# Nanobody substitutions against a ribonuclease P protein

The target is the ribonuclease P protein component from a Chloroflexota bacterium: MKRRYRLRKRRDFERLYREGQAYVHPLVVLRVAPNDVGHPRIGITVSRAVGKAVHRNKVKRRLREIMRLRLNQLAPGYDYWLIARPPSAAVSYWALDDAVTSLLQRAGLLYPTFTHEDGHEQHEARA

The starting binder is a 119-residue nanobody: QVQLQESGGGLVQAGGSLRLSCAASGSISGFNNLGWYRQAPGKLRELVAAIIDRRVPAYADSVKGRFTISRDNAKNTVYLQMNSLKAEDTAVYYCNAIKYPGGRRYDYWGQGTQVTVSS

Predicted starting complex, target first:
């Protein structure tokens, strides 16, 4: 994921904690707030309760990839903070992707995707 | 095409119990996820409980300790045992099944069953 789309400053995480709207799934929490930069910024935290570092790093890489693939579907002008919960290390990528999709839909921040390459591709947006 | 049919909903007093059943028209052992969602009037549909990737139980925080999801593969049925019911649990409850053949997501939904918790 390009560096401009990464949420990295401690003060931005603190703002999201205090002021952000939270959406909770058993696998992942999403916190969101408007930003001043006009494009999405994504932060990812994996709770120490998830497990050992190898497992936490795997979950973090998966969440980063899930969000990277959705950058053109995310509402611009928002910061997105994903916080992985303990069951997230035990599930497949697809189950984690479903959880993130449901959180973004509940937040109203996921736009439909149209994929029309080769003329027959199904729309792959989440329900 | 698998069809899902919920049953066991109804009117119950606060503090009471209900058991919801979801009968599938085919085998449920092939699904990656089996679960229950609910939708109250004016609210978005929310996950209540699921068996994720065939083995990982997950519960909404609001129902942990009160609700239990289970399944019987021989009967192709998923259950939701609902104890200590509260008025806030009033909603239409939907059975859901998901599979990921070849990385593609296929959703199946039931028609829903009403649960009403009176004080």
């Amino acid at each position: 994921m390009k560096r401009r789309y990464r949420l990295r400053k401690r003060r931005d995480f603190e703002r999201l904690y205090r002021e952000g709207q939270a959406y909770v799934h058993p696998l992942v929490v999403l916190r969101v707030a408007p930003n001043d930069v006009g494009h999405p910024r994504i932060g990812i935290t994996v709770s120490r309760a998830v497990g050992k570092a190898v497992h936490r790093n795997k979950v973090k890489r998966r969440l980063r990839e899930i969000m990277r693939l959705r950058l053109n579907q995310l509402a611009p002008g928002y910061d997105y903070w994903l916080i992985a919960r303990p069951p997230s290390a035990a599930v497949s990528y697809w189950a984690l992707d479903d959880a993130v999709t449901s959180l973004l839909q509940r937040a109203g921040l996921l736009y439909p995707t149209f994929t029309h390459e080769d003329g027959h591709e199904q729309h792959e947006a989440r329900a | 095409q698998v069809q899902l049919q919920e049953s066991g909903g109804g009117l119950v007093q606060a503090g009471g119990s209900l058991r919801l059943s979801c009968a599938a028209s085919g085998s449920i052992s092939g699904f990656n996820n089996l679960g229950w969602y609910r939708q109250a009037p004016g609210k978005l549909r929310e996950l209540v409980a699921a068996i994720i990737d065939r083995r990982v139980p997950a519960y909404a925080d609001s129902v942990k300790g009160r609700f239990t999801i289970s399944r019987d593969n021989a009967k192709n049925t998923v259950y939701l045992q609902m104890n200590s019911l509260k008025a806030e649990d009033t909603a239409v409850y939907y059975c859901n099944a998901i599979k990921y053949p070849g990385g593609r997501r296929y959703d199946y939904w039931g028609q829903g069953t009403q649960v009403t918790v009176s004080s």

Numbering is sequential along each chain and follows no antibody scheme. All structures and binding changes here come from computation, and none has been measured experimentally.

In the starting model, binder CDR2 lies against target P26, L27 and A90 to S92, while CDR3 meets the helical target residues W94 and D98. In the framework, binder L47 rests on target H25 and P26, and binder D61 forms a salt bridge with target R85. Each step modifies the working design, meaning the best one so far, and is compared with it.

## 1. Y to F at position 100

Changing Y to F at position 100 in CDR3 is predicted to weaken binding greatly. Binder Y100 packs against target W94 and D98 and hydrogen-bonds to D98, whereas the variant cannot be placed reliably. Phenylalanine keeps the ring and lacks only the hydroxyl, which suggests that the bond to the acid matters. Y100 stays.

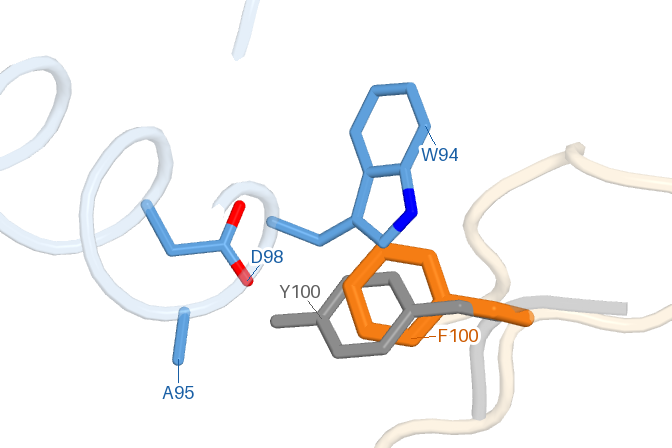
Y to F at position 100, overlaid on the earlier pose, with the old side chain gray, the new one orange and target W94, A95 and D98 blue. Only one of the repeated predictions is pictured each time, with dashes for its possible hydrogen bonds; the discussion ignores those that don't recur across predictions.

## 2. N to W at position 33, I to L at position 98

Together, N to W at position 33 in CDR1 and I to L at position 98 in CDR3 are predicted to be highly deleterious. Both original residues only graze target D98, and the variant has no dependable pose. A bulky tryptophan could crowd this area, or leucine's different branching could disturb the loop. The effects cannot be separated, and neither change is kept.

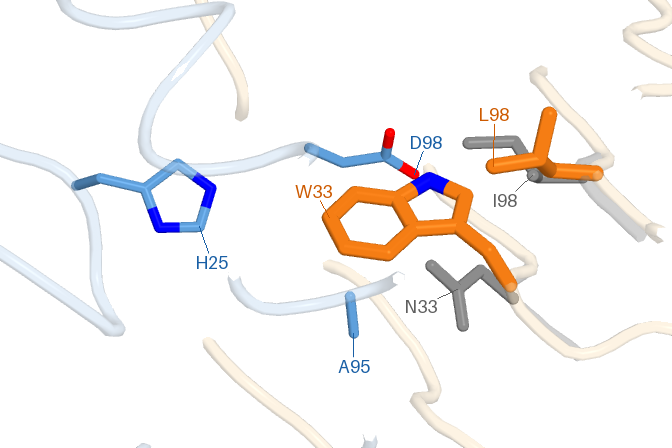
N to W at position 33 and I to L at position 98, overlaid on the earlier pose near target H25, A95 and D98.

## 3. Y to L at position 59, G to Y at position 103

With Y to L at position 59 in CDR2 and G to Y at position 103 in CDR3, the nanobody is predicted to bind worse. Binder Y59 lightly touches target P26, and binder G103 brushes target W94. Removing one aromatic ring and adding another leaves the placement uncertain. Either change could be responsible, and both are dropped.

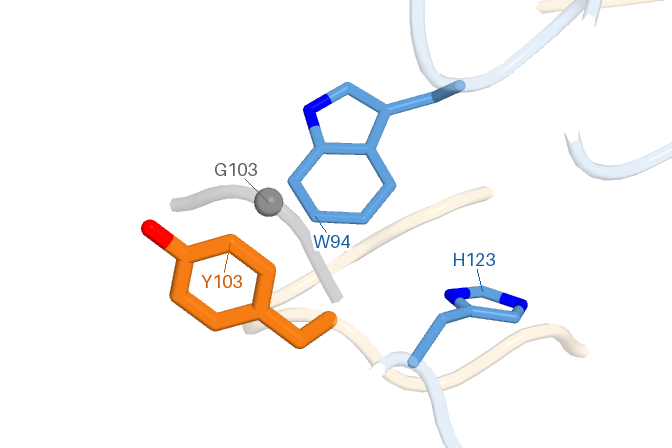
G to Y at position 103, with target W94 and H123.

## 4. D to L at position 53, V to Y at position 56

The CDR2 pair D to L at position 53 and V to Y at position 56 is predicted to impair binding severely. Binder D53 packs on target V91 and S92 and hydrogen-bonds to the backbone and side chain of S92, while binder V56 rests on target A90 and V91. Leucine cannot make those bonds and tyrosine needs more room, so either may explain why no convincing pose emerges. The pair is discarded.

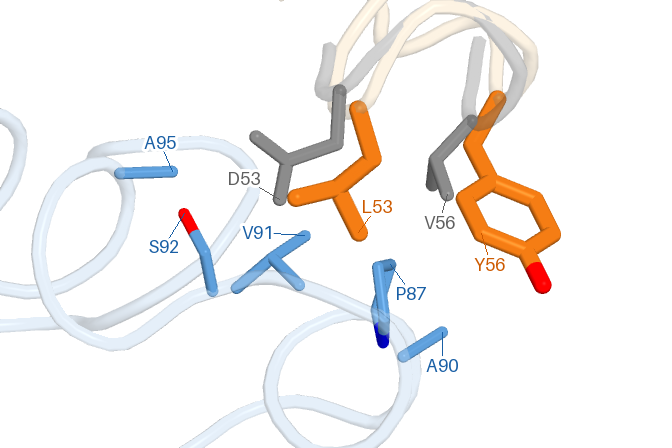
D to L at position 53 and V to Y at position 56, overlaid on the earlier pose beside target A90, V91 and S92.

## 5. V to T at position 56

On its own, V to T at position 56 is predicted to be very damaging. Threonine has nearly the shape of valine, with a hydroxyl replacing a methyl, yet the model no longer settles on a pose. The nonpolar side chains of target A90 and V91 probably offer the hydroxyl nothing to compensate for lost water. V56 remains.

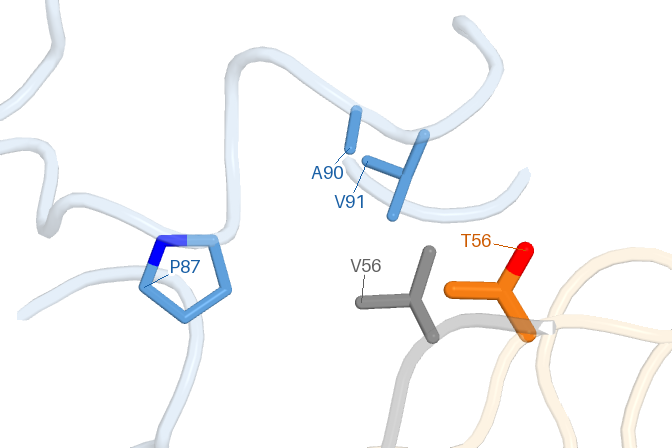
V to T at position 56, with target P87, A90 and V91.

## 6. G to V at position 103

G to V at position 103 is predicted to weaken binding. The glycine sits at the edge of target W94, and the valine variant has no reliable placement. The loop may need glycine's small size or backbone freedom, which would also fit step 3. G103 is retained.

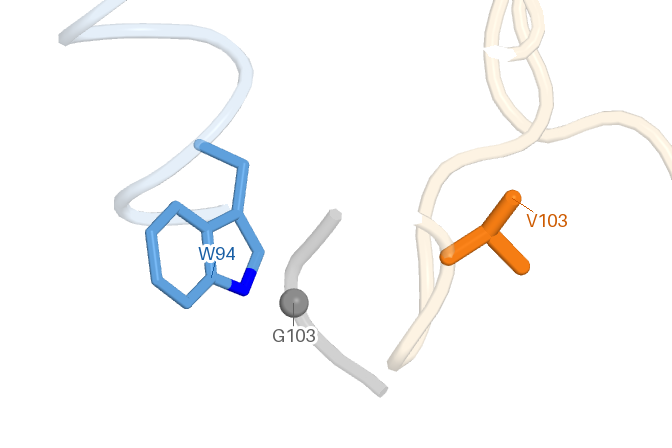
G to V at position 103, overlaid on the earlier pose near target W94.

## 7. Y to F at position 59

Substituting Y to F at position 59 is predicted to improve binding. Both rings make only light contact with target P26, so direct packing does not explain the gain. Elsewhere, binder K64 no longer sits close to target R85, which may relieve repulsion between positive charges. F59 enters the working design.

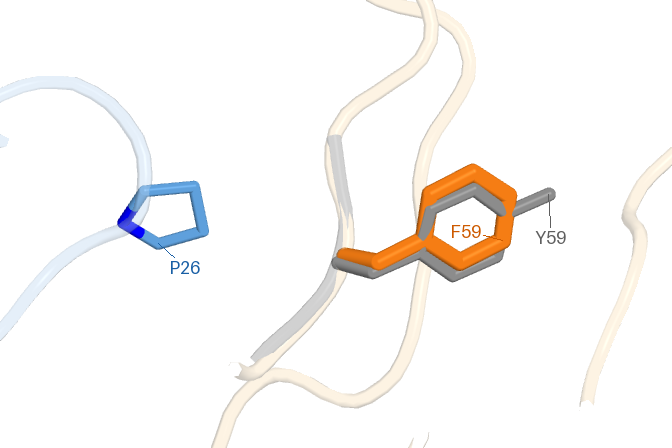
Y to F at position 59, beside target P26.

## 8. F to Y at position 59, R to G at position 104

Combining F to Y at position 59 with R to G at position 104 in CDR3 is predicted to be strongly deleterious. The first undoes step 7 beside target P26. Binder R104 has no persistent target contact, but glycine could loosen its loop and contribute to the uncertain pose. The working design keeps F59 and R104.

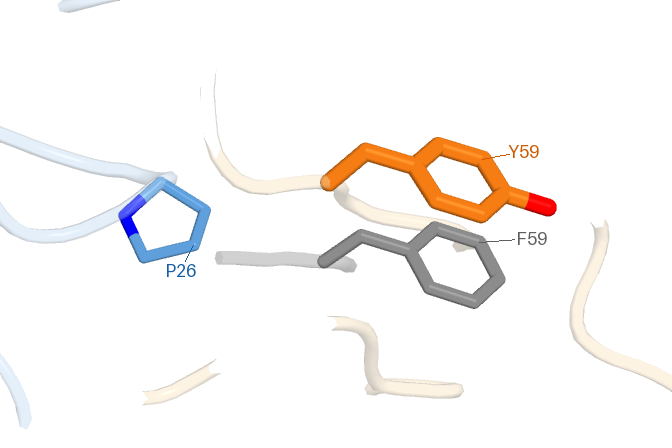
F to Y at position 59, beside target P26.

## 9. D to Y at position 53, F to D at position 59

The variant carrying D to Y at position 53 and F to D at position 59 is predicted to bind far worse. A large ring replaces the carboxylate that bonds to target S92, and a charge replaces the ring near nonpolar target P26. Either could account for the lack of a credible pose, and neither is adopted.

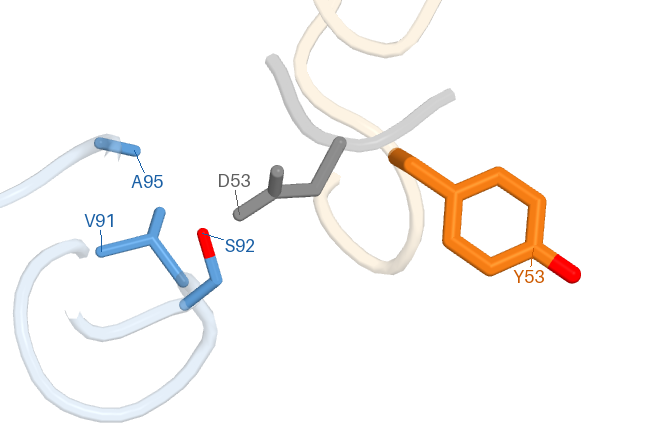
D to Y at position 53, overlaid on the earlier pose near target V91, S92 and A95.

## 10. D to R at position 53, R to Y at position 105

D to R at position 53, alongside R to Y at position 105 in CDR3, is predicted to weaken binding sharply. Arginine cannot accept hydrogen bonds from target S92 as aspartate does, and tyrosine cannot reproduce the salt bridge from binder R105 to target D98. The variant has no trustworthy pose and is set aside, with each substitution's share unknown.

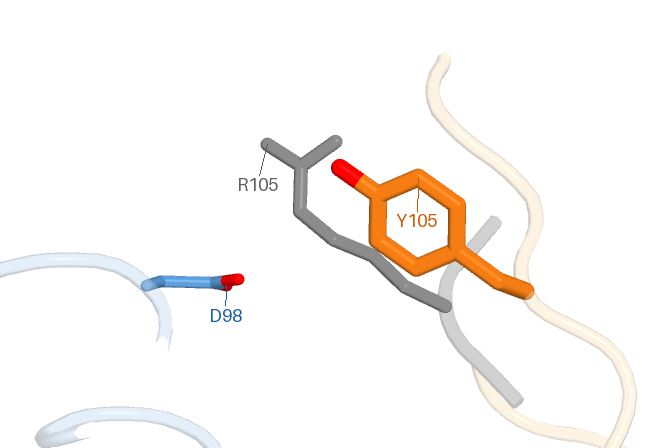
R to Y at position 105, overlaid on the earlier pose next to target D98.

## 11. D to E at position 53, Y to F at position 100

Pairing D to E at position 53 with Y to F at position 100 is predicted to be very damaging. Glutamate keeps the charge facing target S92 but is longer, and phenylalanine again removes the hydroxyl that bonds to target D98. The pose is unresolved and both are dropped. Since F100 alone has a similar effect in step 1, this says little about glutamate.

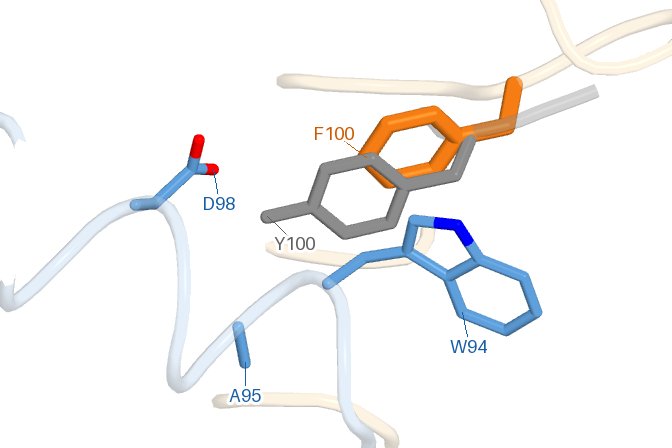
Y to F at position 100, overlaid on the earlier pose with target W94, A95 and D98.

## 12. R to V at position 55

In CDR2, R to V at position 55 is predicted to impair binding. The arginine just reaches target A90, whereas the shorter valine makes no lasting contact. So faint a contact hardly explains the result, and an effect on loop shape is possible. R55 stays.

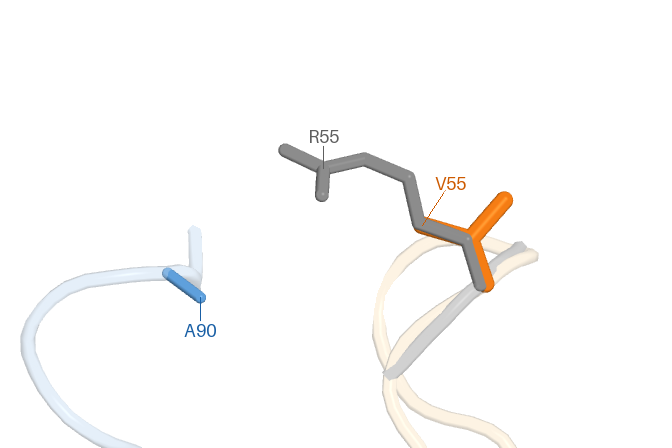
R to V at position 55, near target A90.

## 13. G to S at position 30, D to A at position 107

G to S at position 30 in CDR1 and D to A at position 107 in CDR3 are jointly predicted to be beneficial. The pose shifts, and position 30 has no consistent target contact before or after. Binder A107 now brushes target Q122 and E124, which D107 did not. Removing a negative charge may ease the approach to this acidic tail, but serine could also help by steadying CDR1. Both are carried forward.

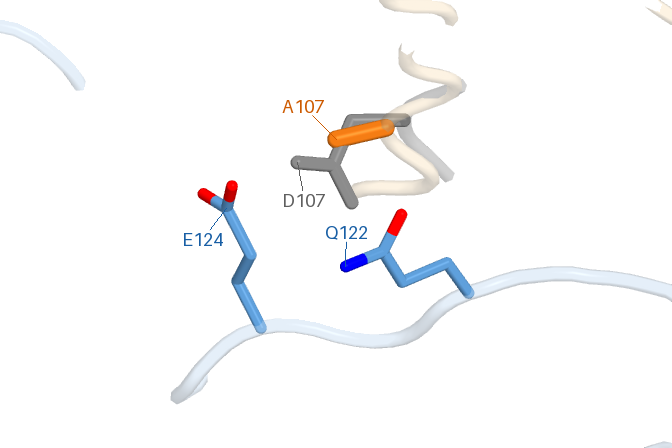
D to A at position 107, with the old binder overlaid on the new pose near target Q122 and E124.

## 14. V to R at position 56

A change of V to R at position 56 is predicted to impair binding greatly. A long, charged side chain replaces the compact one resting on target A90 and V91, and no reliable pose is found. As with threonine, polarity seems poorly suited to this patch. V56 is kept.

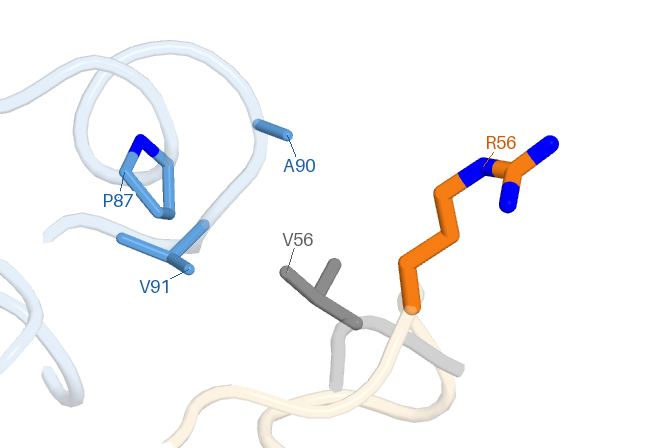
V to R at position 56, overlaid on the earlier pose with target P87, A90 and V91.

## 15. V to D at position 56, Y to R at position 108

With V to D at position 56 and Y to R at position 108 in CDR3, the design is predicted to bind much worse. Aspartate would put a charge against target A90 and V91, while binder Y108 has no stable target contact to lose. The uncertain placement fits the other position 56 variants, though R108 may contribute. Neither is retained.

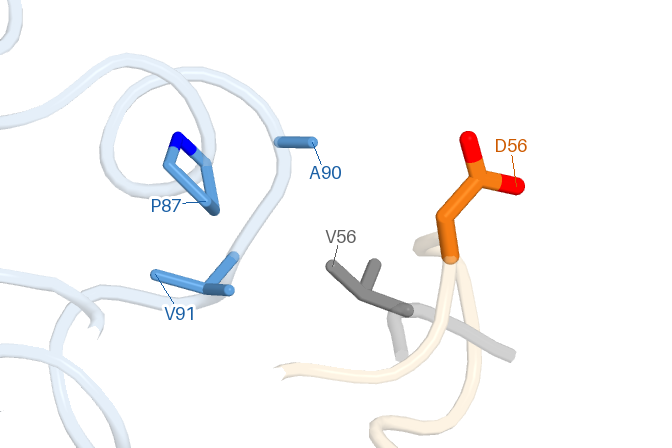
V to D at position 56, overlaid on the earlier pose with target P87, A90 and V91.

## 16. Y to L at position 106

In CDR3, Y to L at position 106 is predicted to be neutral. Tyrosine hydrogen-bonds to target D118, whereas leucine lightly touches target H123 in a shifted pose. This bond to the tail therefore appears dispensable. With no gain, the working design keeps Y106.

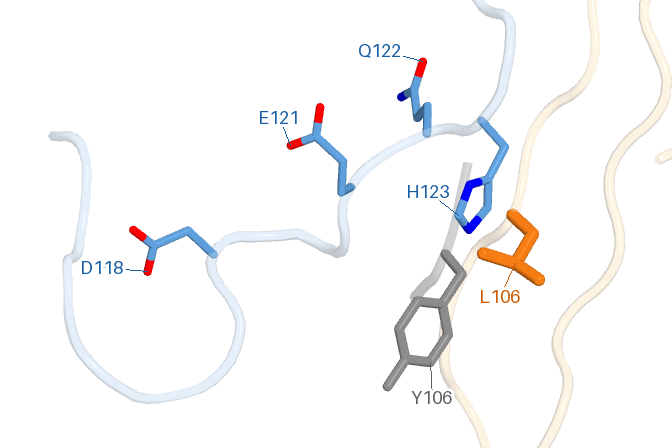
Y to L at position 106, with target D118, E121, Q122 and H123.

## 17. G to D at position 103, A to F at position 107

The combination of G to D at position 103 and A to F at position 107 is predicted to be deleterious. Binder D103 still grazes target W94, and binder F107 packs on target Q122, which alanine only brushed. As the pose shifts, binder R105 gains packing on target W94 and a salt bridge to target D97, but also approaches the positive target R70. That repulsion or the loss of glycine may outweigh the added contacts. Both substitutions are dropped.

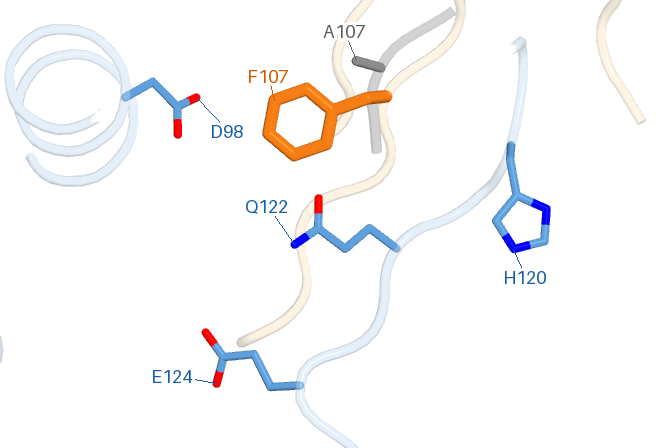
A to F at position 107, with target D98, H120, Q122 and E124.

## 18. N to T at position 33

N to T at position 33 is predicted to strengthen binding. Neither residue holds a steady target contact here, so the contacts offer no explanation. Threonine may support the binder's loop structure indirectly. T33 joins the working design.

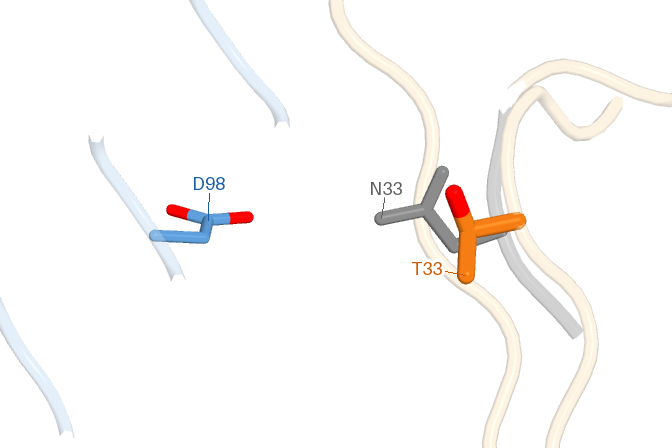
N to T at position 33, with target D98.

## The resulting design and what the target favors

The best design comes from step 18: QVQLQESGGGLVQAGGSLRLSCAASGSISSFNTLGWYRQAPGKLRELVAAIIDRRVPAFADSVKGRFTISRDNAKNTVYLQMNSLKAEDTAVYYCNAIKYPGGRRYAYWGQGTQVTVSS

It carries S30, T33, F59 and A107 and is predicted to bind far better than the starting nanobody, although its modelled interface is only moderately confident.

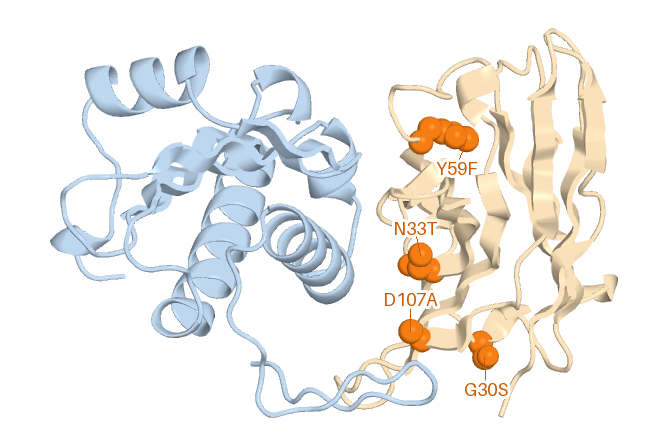
The final complex, with the target pale blue, the binder pale orange and side chains that differ from the start as orange spheres.

The predictions favor a compact, nonpolar valine at binder position 56 against target A90 and V91, and a tyrosine at 100 that lies on target W94 and offers its hydroxyl to target D98. Single substitutions support both. They also favor keeping binder D53 to accept hydrogen bonds from target S92 and binder R105 to pair with target D98, although these are only changed in combination.

Binder L47, I52 and A58 supply nonpolar packing across target H25, P26, L27 and V91, and binder D61 pairs with target R85, but none is varied. Binder Y106 ends up against target H123, at a position that tolerates leucine in step 16.

The predicted gains come from modest changes outside the main contacts: F at 59, T at 33, and S at 30 together with A at 107. The predictions argue against polar or charged side chains at 56, losing the hydroxyl at 100, valine at 55, and replacing the glycine at 103.